Biochemist: What are we starting from?

Structural biologist: A 69-residue minibinder against bacterial peptide methionine sulfoxide reductase, MsrA. The structures and outcomes here come from computation, so they are plausible predictions that no measurement has verified.

Biochemist: The target sequence is MSTYKKAYIAGGCFWGMEDLFRKQKGITDTEVGYLGGENDNPTYKNHPGHAEGIEITYNPDETSFKHILDYFFRIHNPTTMDRQGNDLGSSYRSTIFFQNEEEKQASEDVIKIVNDSNKWEADAVTTLEPFTKFWPAEPEHQDYLERKPDGYTCHFERFSKSFL

The starting binder is RDFPREGQALKDGFERRDLLENPQLRAAMDVFMRKVRNGTIDDLEFDHMAEALERMRAAVMEERRRAAQ

Predicted complex (target, then binder):
């Protein structure tokens, strides 16, 4: 299969999200940026309403949108509104930016599975937002933890086993 | 450890239990503080953590304002 697909998700500081997702089977590229907000050409210092998020490019023969969401829910806390760990604010909200009805339905299905598992202490508050545009973040934010392996992250595998 | 004991008063999505019961999040703060003390922190990480601390402060002040009403 030579046609890759993209997924758009937000689960807190995009440094940690990119660091973990780039290592997963079937992920062929990652880019961090801003999504879902108010202004065009957002920046790290000025992105009202945007979430810090990640564009994930994947090979559908090796992984799937649902498997990407499974990993997403294993590496970030989906139970806190407008926050990820130490990072407070709507920029750090848990969100899936769906591109079509298939992705929206898959997102609802995975969220139900995660909630039904009772592995997190509360139900996910992850929002589903329609994808409109991905705004790449500044170059210094791309591949940050690859260049600075001891840099800040609040992302780690909280659960090693799939929910699915 | 790096936060006031009154951390239970932080309500804007930031709960003391997350810090106390999640050693990986505590370790991230410890590493940050070590880099600050040693002068080895880069500008992006420093800015990120400074903003995180300011947002924590703002949340505490908002909680105090609501409790005074």
């Amino acid at each position: 299969m030579s046609t890759y697909k993209k997924a758009y998700i937000a689960g807190g500081c995009f440094w940690g999200m990119e660091d973990l997702f780039r290592k997963q089977k079937g992920i062929t590229d990652t880019e961090v940026g801003y999504l879902g907000g108010e202004n065009d050409n957002p920046t790290y210092k000025n992105h009202p309403g945007h979430a810090e998020g990640i564009e994930i490019t994947y090979n559908p023969d090796e992984t799937s949108f649902k498997h990407i969401l499974d990993y997403f829910f294993r590496i970030h806390n989906p139970t806190t509104m407008d926050r990820q760990g130490n990072d407070l604010g709507s920029s750090y909200r848990s969100t899936i930016f769906f591109q079509n009805e298939e992705e929206k339905q898959a997102s609802e299905d995975v969220i139900k599975i995660v909630n039904d598992s009772n592995k997190w202490e509360a139900d996910a508050v992850t929002t589903l937002e329609p994808f409109t545009k991905f705004w790449p973040a500044e170059p210094e934010h791309q591949d940050y933890l690859e260049r600075k392996p001891d840099g800040y992250t609040c992302h780690f595998e909280r659960f090693s086993k799939s929910f699915l | 450890r790096d936060f006031p004991r009154e951390g239970q008063a932080l309500k804007d999505g930031f709960e003391r239990r997350d810090l106390l019961e999640n050693p990986q999040l505590r370790a991230a703060m410890d590493v940050f503080m070590r880099k600050v003390r040693n002068g080895t922190i880069d500008d992006l990480e420093f800015d990120h953590m400074a903003e995180a601390l300011e947002r924590m402060r703002a949340a505490v002040m908002e909680e105090r304002r609501r409790a005074a009403q």

How does it sit?

Structural biologist: Mostly on its fourth helix. There, the binder's L44 lies against the target's W15, E140, H141 and Y144, while E45 reaches the target's G151 and Y152. The binder's D47 pairs with the target's K45, and H48 nestles among several aromatic side chains. Farther along, R55 and M56 meet the target's L88 and N86. Just before this helix, the binder's D42 hydrogen-bonds to the target's Y144. The third helix and earlier segments add contacts of their own.

Biochemist: The first step makes N to R at position 22 and L to F at position 44. What happens?

Structural biologist: The variant underperforms in silico, and its placement becomes uncertain. The binder's N22, in a loop, only grazes the target's F156, whereas L44 is well surrounded. A rigid phenyl ring may fit poorly there, but either edit could be responsible. The starting binder remains the working design.

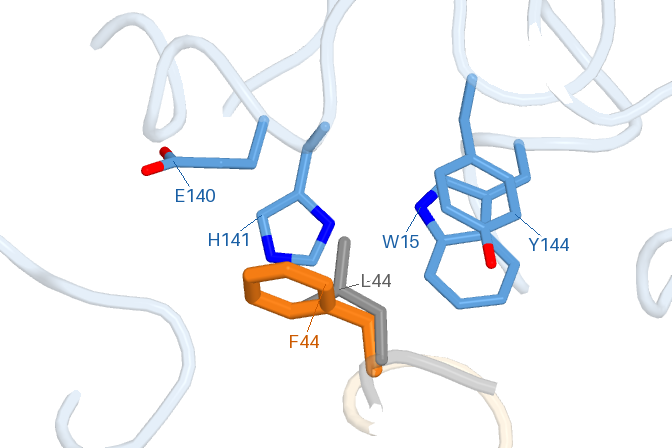
L to F at position 44 beside W15, E140, H141 and Y144, with the old side chain gray, the new one orange and target residues blue. These views use one predicted model apiece and draw its polar contacts as dashes; the text goes by what most predictions agree on, which may be fewer bonds.

Biochemist: What about L to P at position 44 with A to M at position 52?

Structural biologist: Predicted affinity is much higher, and both edits enter the working design. Proline keeps leucine's contacts with the target's W15, E140 and Y144, though not H141. Its ring may suit the start of a helix, where no backbone NH is needed for helical hydrogen bonding. Two turns along, alanine hardly reaches the target, but methionine rests against its N86 and Y152. The binder shifts, bringing its E45 against the target's W15 and its N22 into a hydrogen bond with N86. This step cannot divide the credit between the edits.

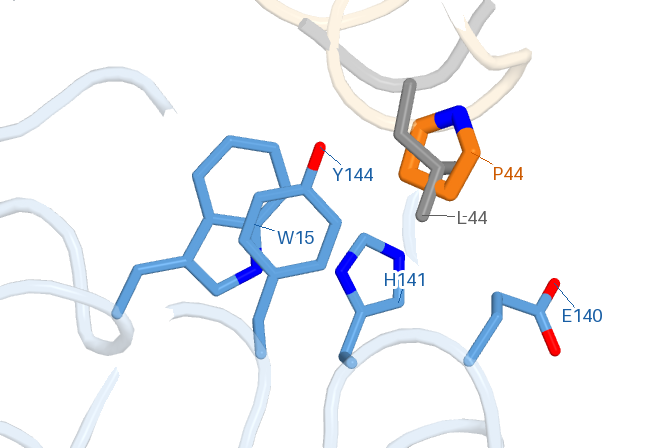
L to P at position 44, with the target's W15, E140, H141 and Y144.

Biochemist: Next is A to V at position 28, in the third helix.

Structural biologist: That is predicted to stabilize the complex greatly, so valine joins the working design. The contacts don't explain why. Alanine touches the target's Y152 in the starting model, while valine only brushes its N86. As the binder moves, its N22 and L25 lose contact with N86, and its K35 loses a salt bridge to the target's D150.

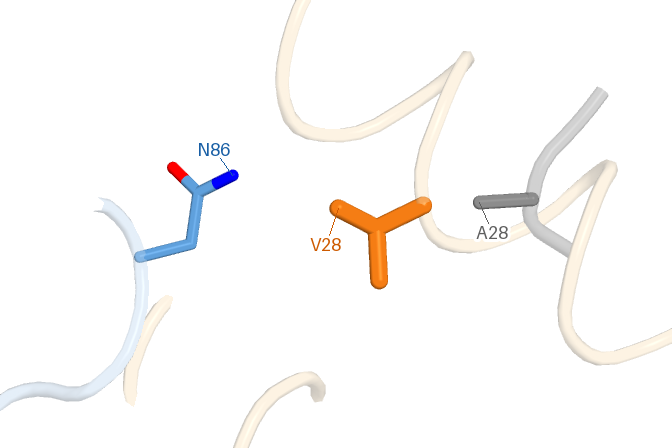
A to V at position 28 near the target's N86, with the old binder laid onto the new pose.

Biochemist: And R to V at position 55 with M to I at position 56?

Structural biologist: Predicted affinity decreases sharply, so neither stays. Valine still touches the target's L88 but cannot make arginine's hydrogen bond to that backbone, and isoleucine loses methionine's hold on the target's N86. The binder shifts and its E45 no longer lies against the target's Y152, although the binder's N-terminus picks up contacts. This end of the fourth helix may need long side chains to reach across.

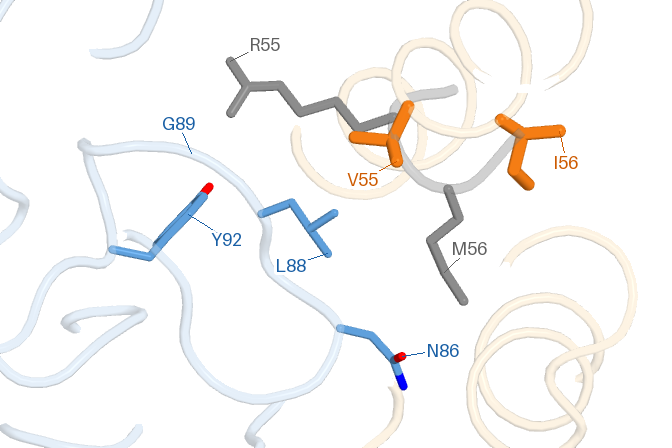
R to V at position 55 and M to I at position 56, with the target's N86, L88, G89 and Y92.

Biochemist: How does D to N at position 42 fare with D to N at position 47?

Structural biologist: It underperforms badly in silico, with no dependable binding arrangement. The binder's D42 sits against the target's Y144 and K148, and its D47 forms a salt bridge with the target's K45. Asparagine keeps the shape but removes the charge beside each lysine. That probably matters, though the two losses cannot be separated.

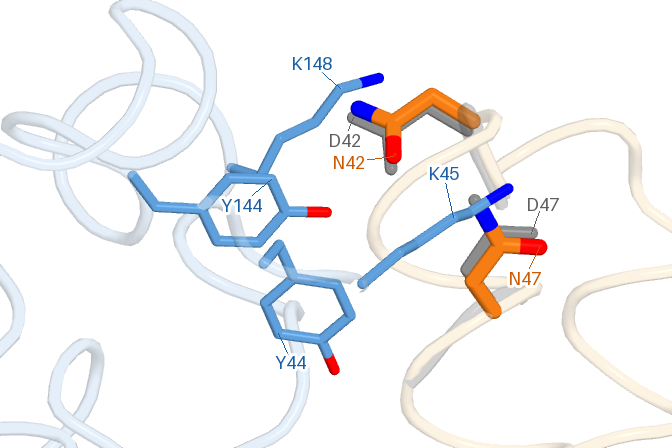
D to N at positions 42 and 47, laid onto the earlier pose, with the target's Y44, K45, Y144 and K148.

Biochemist: Then D to E at position 42 and E to M at position 45?

Structural biologist: The pair is predicted to be very harmful, and the model cannot settle where the binder goes. One edit lengthens the acid that bonds to the target's Y144. The other removes the carboxylate from a residue that lies against the target's W15, G151 and Y152 and bonds to the Y152 backbone. Either could upset the fit.

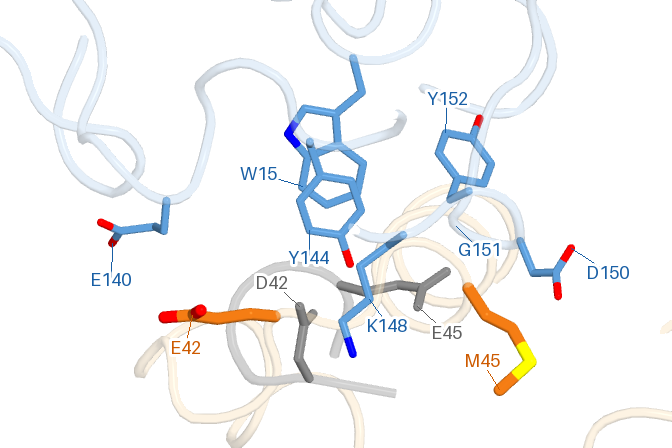
E to M at position 45 and D to E at position 42, laid onto the earlier pose, with target residues including W15, Y144, K148 and Y152.

Biochemist: What does E to Y at position 45 do alone?

Structural biologist: Predicted affinity is far lower, and no reliable pose emerges. An aromatic ring might seem a good partner for the target's W15 and Y152, but tyrosine is bulkier than glutamate and probably cannot reproduce its hydrogen bond to the target's backbone.

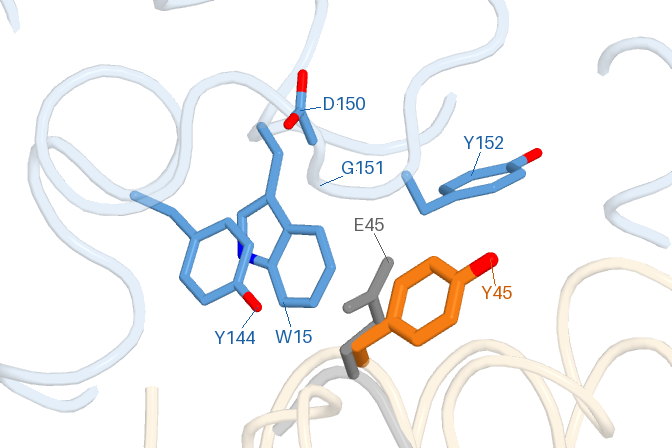
E to Y at position 45, laid onto the earlier pose, with the target's W15, G151 and Y152.

Biochemist: And E to L at position 45?

Structural biologist: Leucine is predicted to destabilize the complex severely, again leaving the placement unresolved. It is near glutamate in size, so bulk alone is an unlikely explanation. What both single replacements lack is the carboxylate, which suggests that nonpolar contact is not enough here. The working design keeps E45.

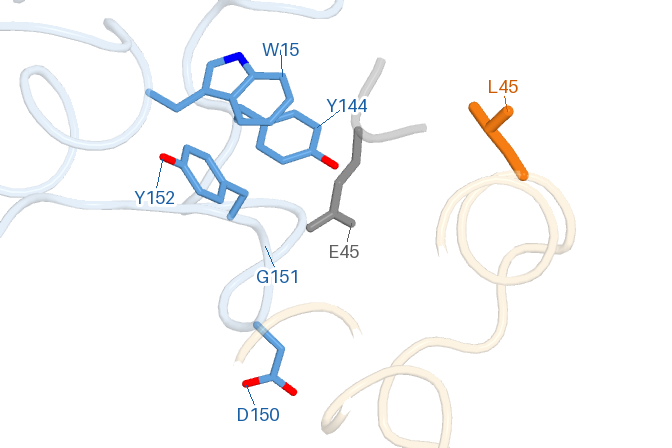
E to L at position 45, laid onto the earlier pose, with the target's W15, G151 and Y152.

Biochemist: What comes of P to N at position 44?

Structural biologist: A large decrease in predicted affinity. Asparagine touches the target's W15, E140 and H141 but gives up proline's contact with Y144. The binder shifts, gaining contacts elsewhere while its E45 leaves the target's W15 and its M56 leaves N86. A compact nonpolar ring seems to suit this aromatic patch better than a polar amide.

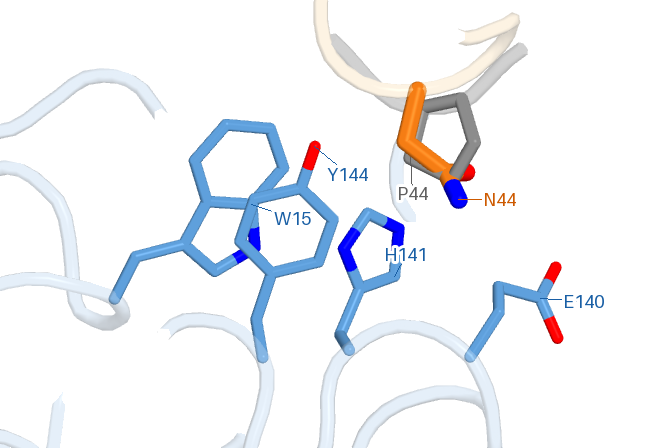
P to N at position 44, with the target's W15, E140, H141 and Y144.

Biochemist: How about M to I at position 52?

Structural biologist: Predicted affinity is much lower, although the contacts give no clear reason. Isoleucine still meets the target's N86 and Y152 and adds D87, while the binder's M49 gains contact with Y152. Perhaps a branched side chain fits less comfortably than flexible methionine.

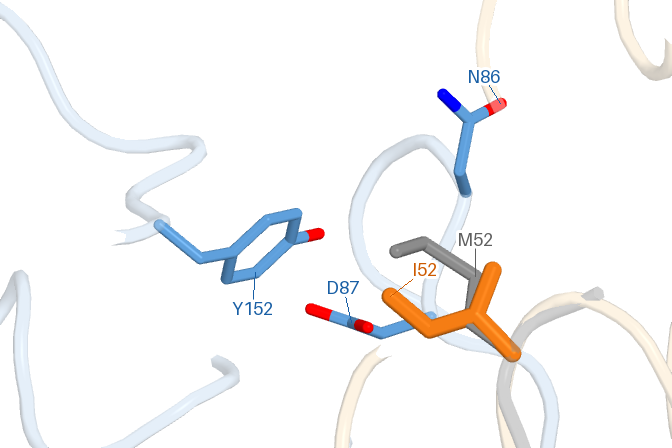
M to I at position 52, with the target's N86, D87 and Y152.

Biochemist: The next step pairs P to H at position 44 with H to Y at position 48.

Structural biologist: Together they are predicted to be highly harmful, and the binder has no well-defined position. Its H48 normally rests against the target's C13, W15, Y92 and Y152 while hydrogen-bonding to the target's Y44 and D87. A larger tyrosine would struggle to match that arrangement. Proline is lost too, however, so the blame cannot be assigned.

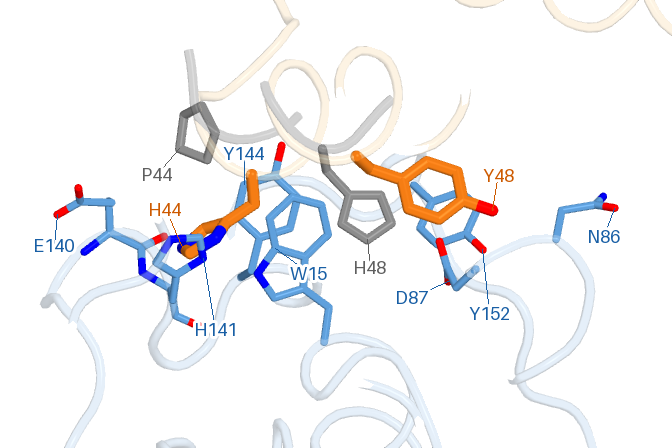
H to Y at position 48 and P to H at position 44, laid onto the earlier pose, with target residues including W15, D87, Y144 and Y152.

Biochemist: What about D to E at position 42 by itself?

Structural biologist: It underperforms in silico by a wide margin. Glutamate forms a salt bridge with the target's K148 but loses aspartate's hydrogen bond and packing with Y144. The binder shifts, and new contacts elsewhere do not compensate. Charge alone is apparently insufficient, since one extra methylene changes which partner the acid reaches.

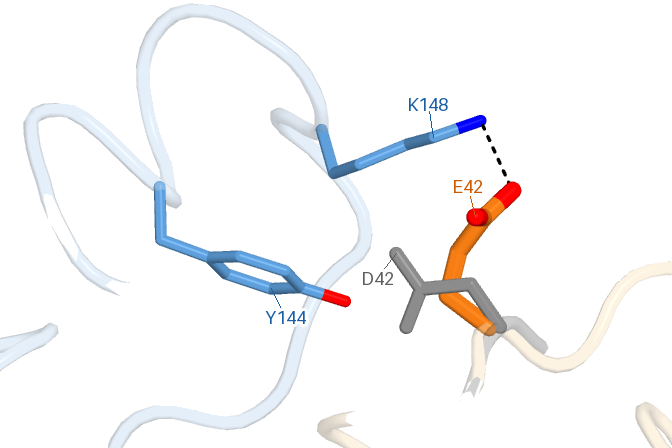
D to E at position 42, with the target's Y144 and K148.

Biochemist: And P to L at position 44, which restores the starting residue?

Structural biologist: Predicted affinity decreases steeply. Leucine touches the same target residues as proline, plus H141, but the binder moves and its E45 loses packing against the target's Y152. The larger side chain may seat the helix differently. With M52 and V28 unchanged, this comparison shows that proline itself contributes in the working design.

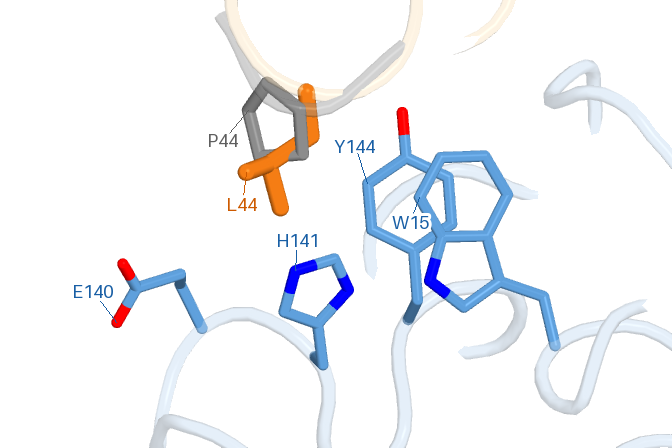
P to L at position 44, with the target's W15, E140, H141 and Y144.

Biochemist: Now P to Y at position 44 with E to A at position 45?

Structural biologist: They are predicted to destabilize the complex strongly, and no trustworthy pose remains. Tyrosine puts a large ring where proline fits against the target's W15 and Y144, while alanine removes the side chain that bonds to the target's Y152 backbone. Both are plausible causes.

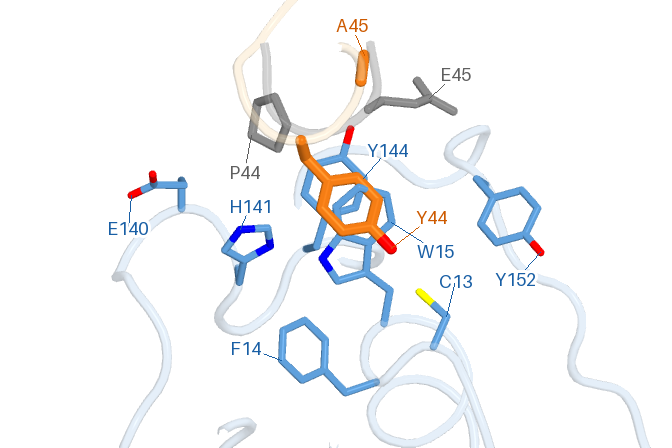
P to Y at position 44 and E to A at position 45, laid onto the earlier pose, with target residues including W15, Y144 and Y152.

Biochemist: What does M to Y at position 52 give?

Structural biologist: Far lower predicted affinity. Tyrosine hydrogen-bonds to the target's D87 and Y152 in place of methionine's packing with N86 and Y152. The binder shifts, however: its H48 comes away from the target's C13 and W15, and its E45 stops packing against Y152. The new bonds seem to come at the expense of the central fit. As with isoleucine, a less pliable side chain may be the problem.

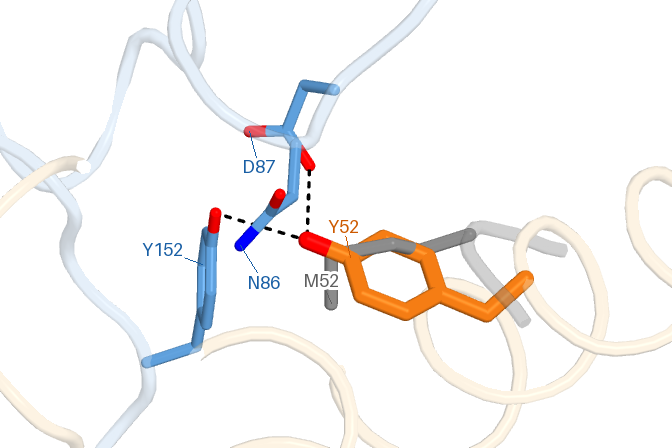
M to Y at position 52, with the target's N86, D87 and Y152.

Biochemist: And D to A at position 42?

Structural biologist: That edit is predicted to be very harmful, leaving the docking in doubt. Alanine offers neither a hydrogen bond to the target's Y144 nor a negative charge near its K148, so this binder loop probably loses an anchor.

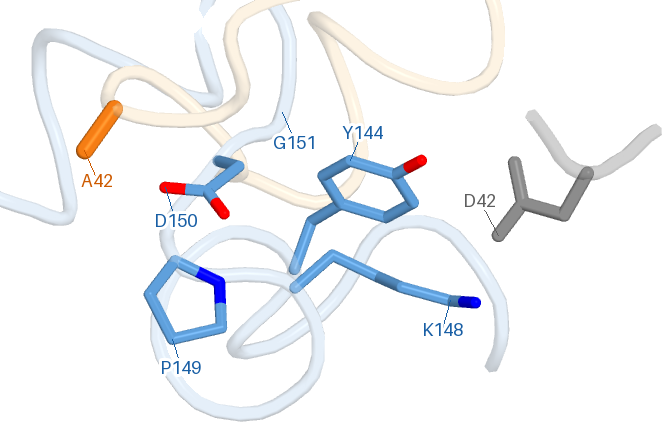
D to A at position 42, laid onto the earlier pose, with target residues including Y144 and K148.

Biochemist: How do P to L at position 44 and E to Y at position 45 behave together?

Structural biologist: The combination underperforms heavily in silico and cannot be placed with confidence. Each edit is unfavorable alone, and neither rescues the other. The start of the helix gives up both proline's fit by the target's W15 and glutamate's bond to the Y152 backbone.

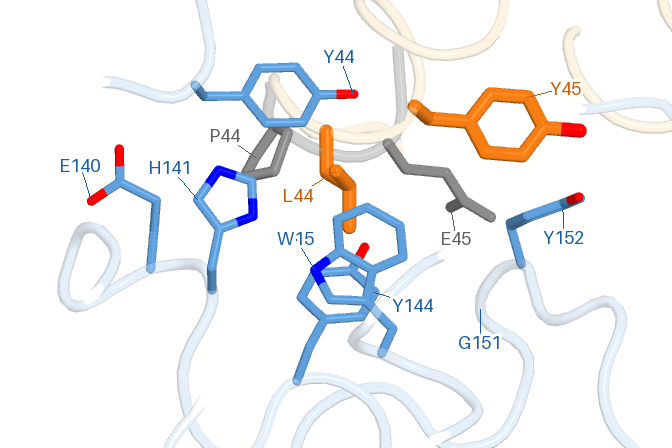
P to L at position 44 and E to Y at position 45, laid onto the earlier pose, with target residues including W15, Y144 and Y152.

Biochemist: What about K to Y at position 11 with R to L at position 17?

Structural biologist: Predicted affinity is essentially unchanged, and the working design stays as it is. These positions lie in the binder's first and second helices and make no persistent contact with the target before or after, which probably explains why the edits appear harmless.

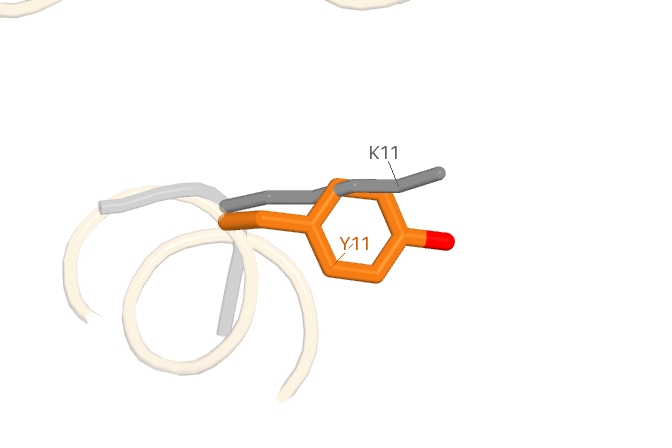
K to Y at position 11, with no target residue close enough to be drawn.

Biochemist: And D to Y at position 42?

Structural biologist: Predicted affinity decreases greatly, and the binding mode is again uncertain. A bulky neutral ring replaces the short acid beside the target's Y144 and K148. Together with glutamate and alanine, this suggests that the position needs both aspartate's length and its carboxylate.

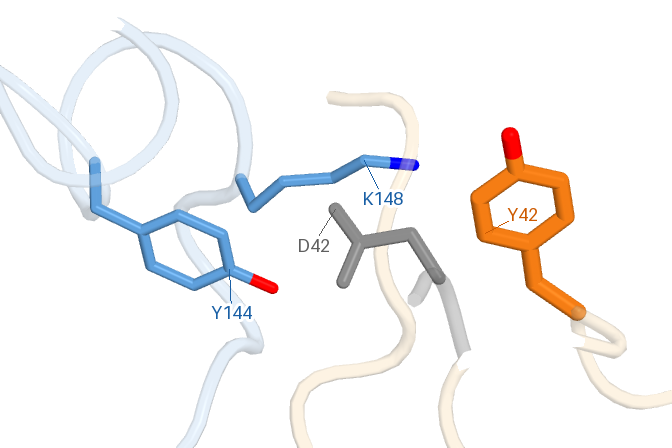
D to Y at position 42, laid onto the earlier pose, with the target's Y144 and K148.

Biochemist: Which design comes out best overall?

Structural biologist: The one carrying A to V at position 28, L to P at position 44 and A to M at position 52. It far outperforms the starting binder in silico, and its interface is modelled with confidence.

Its sequence is RDFPREGQALKDGFERRDLLENPQLRAVMDVFMRKVRNGTIDDPEFDHMAEMLERMRAAVMEERRRAAQ

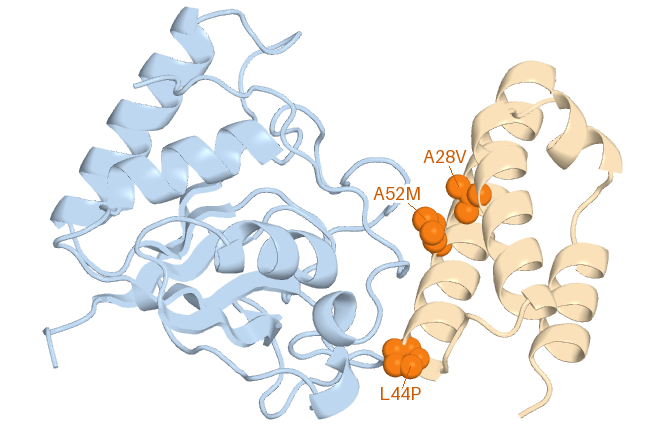
The final complex, with the target pale blue, the binder pale orange and the side chains that differ from the start as orange spheres.

Biochemist: So what does this target want from a binder?

Structural biologist: The predictions favor a closely fitted fourth helix, with the loop before it anchored. On the binder, that means a short acid, D42, for the target's Y144 and K148; a compact proline at position 44 against W15 and Y144; E45 for the Y152 backbone; and a flexible methionine at position 52 against N86 and Y152. Valine at position 28 is also favored, for unclear reasons.

The binder's H48 lies at the center, its D47 pairs with the target's K45, and its long R55 and M56 reach the target's L88 and N86. All look worth keeping, though they are only ever edited in pairs. The binder's K35, untested, bonds to the target's D150 backbone.

The predictions argue against lengthening or removing the acid at position 42, larger or polar residues at 44, hydrophobic replacements at 45, and branched or aromatic ones at 52. An added contact is no guarantee of higher predicted affinity, especially when it moves the helix off its existing partners.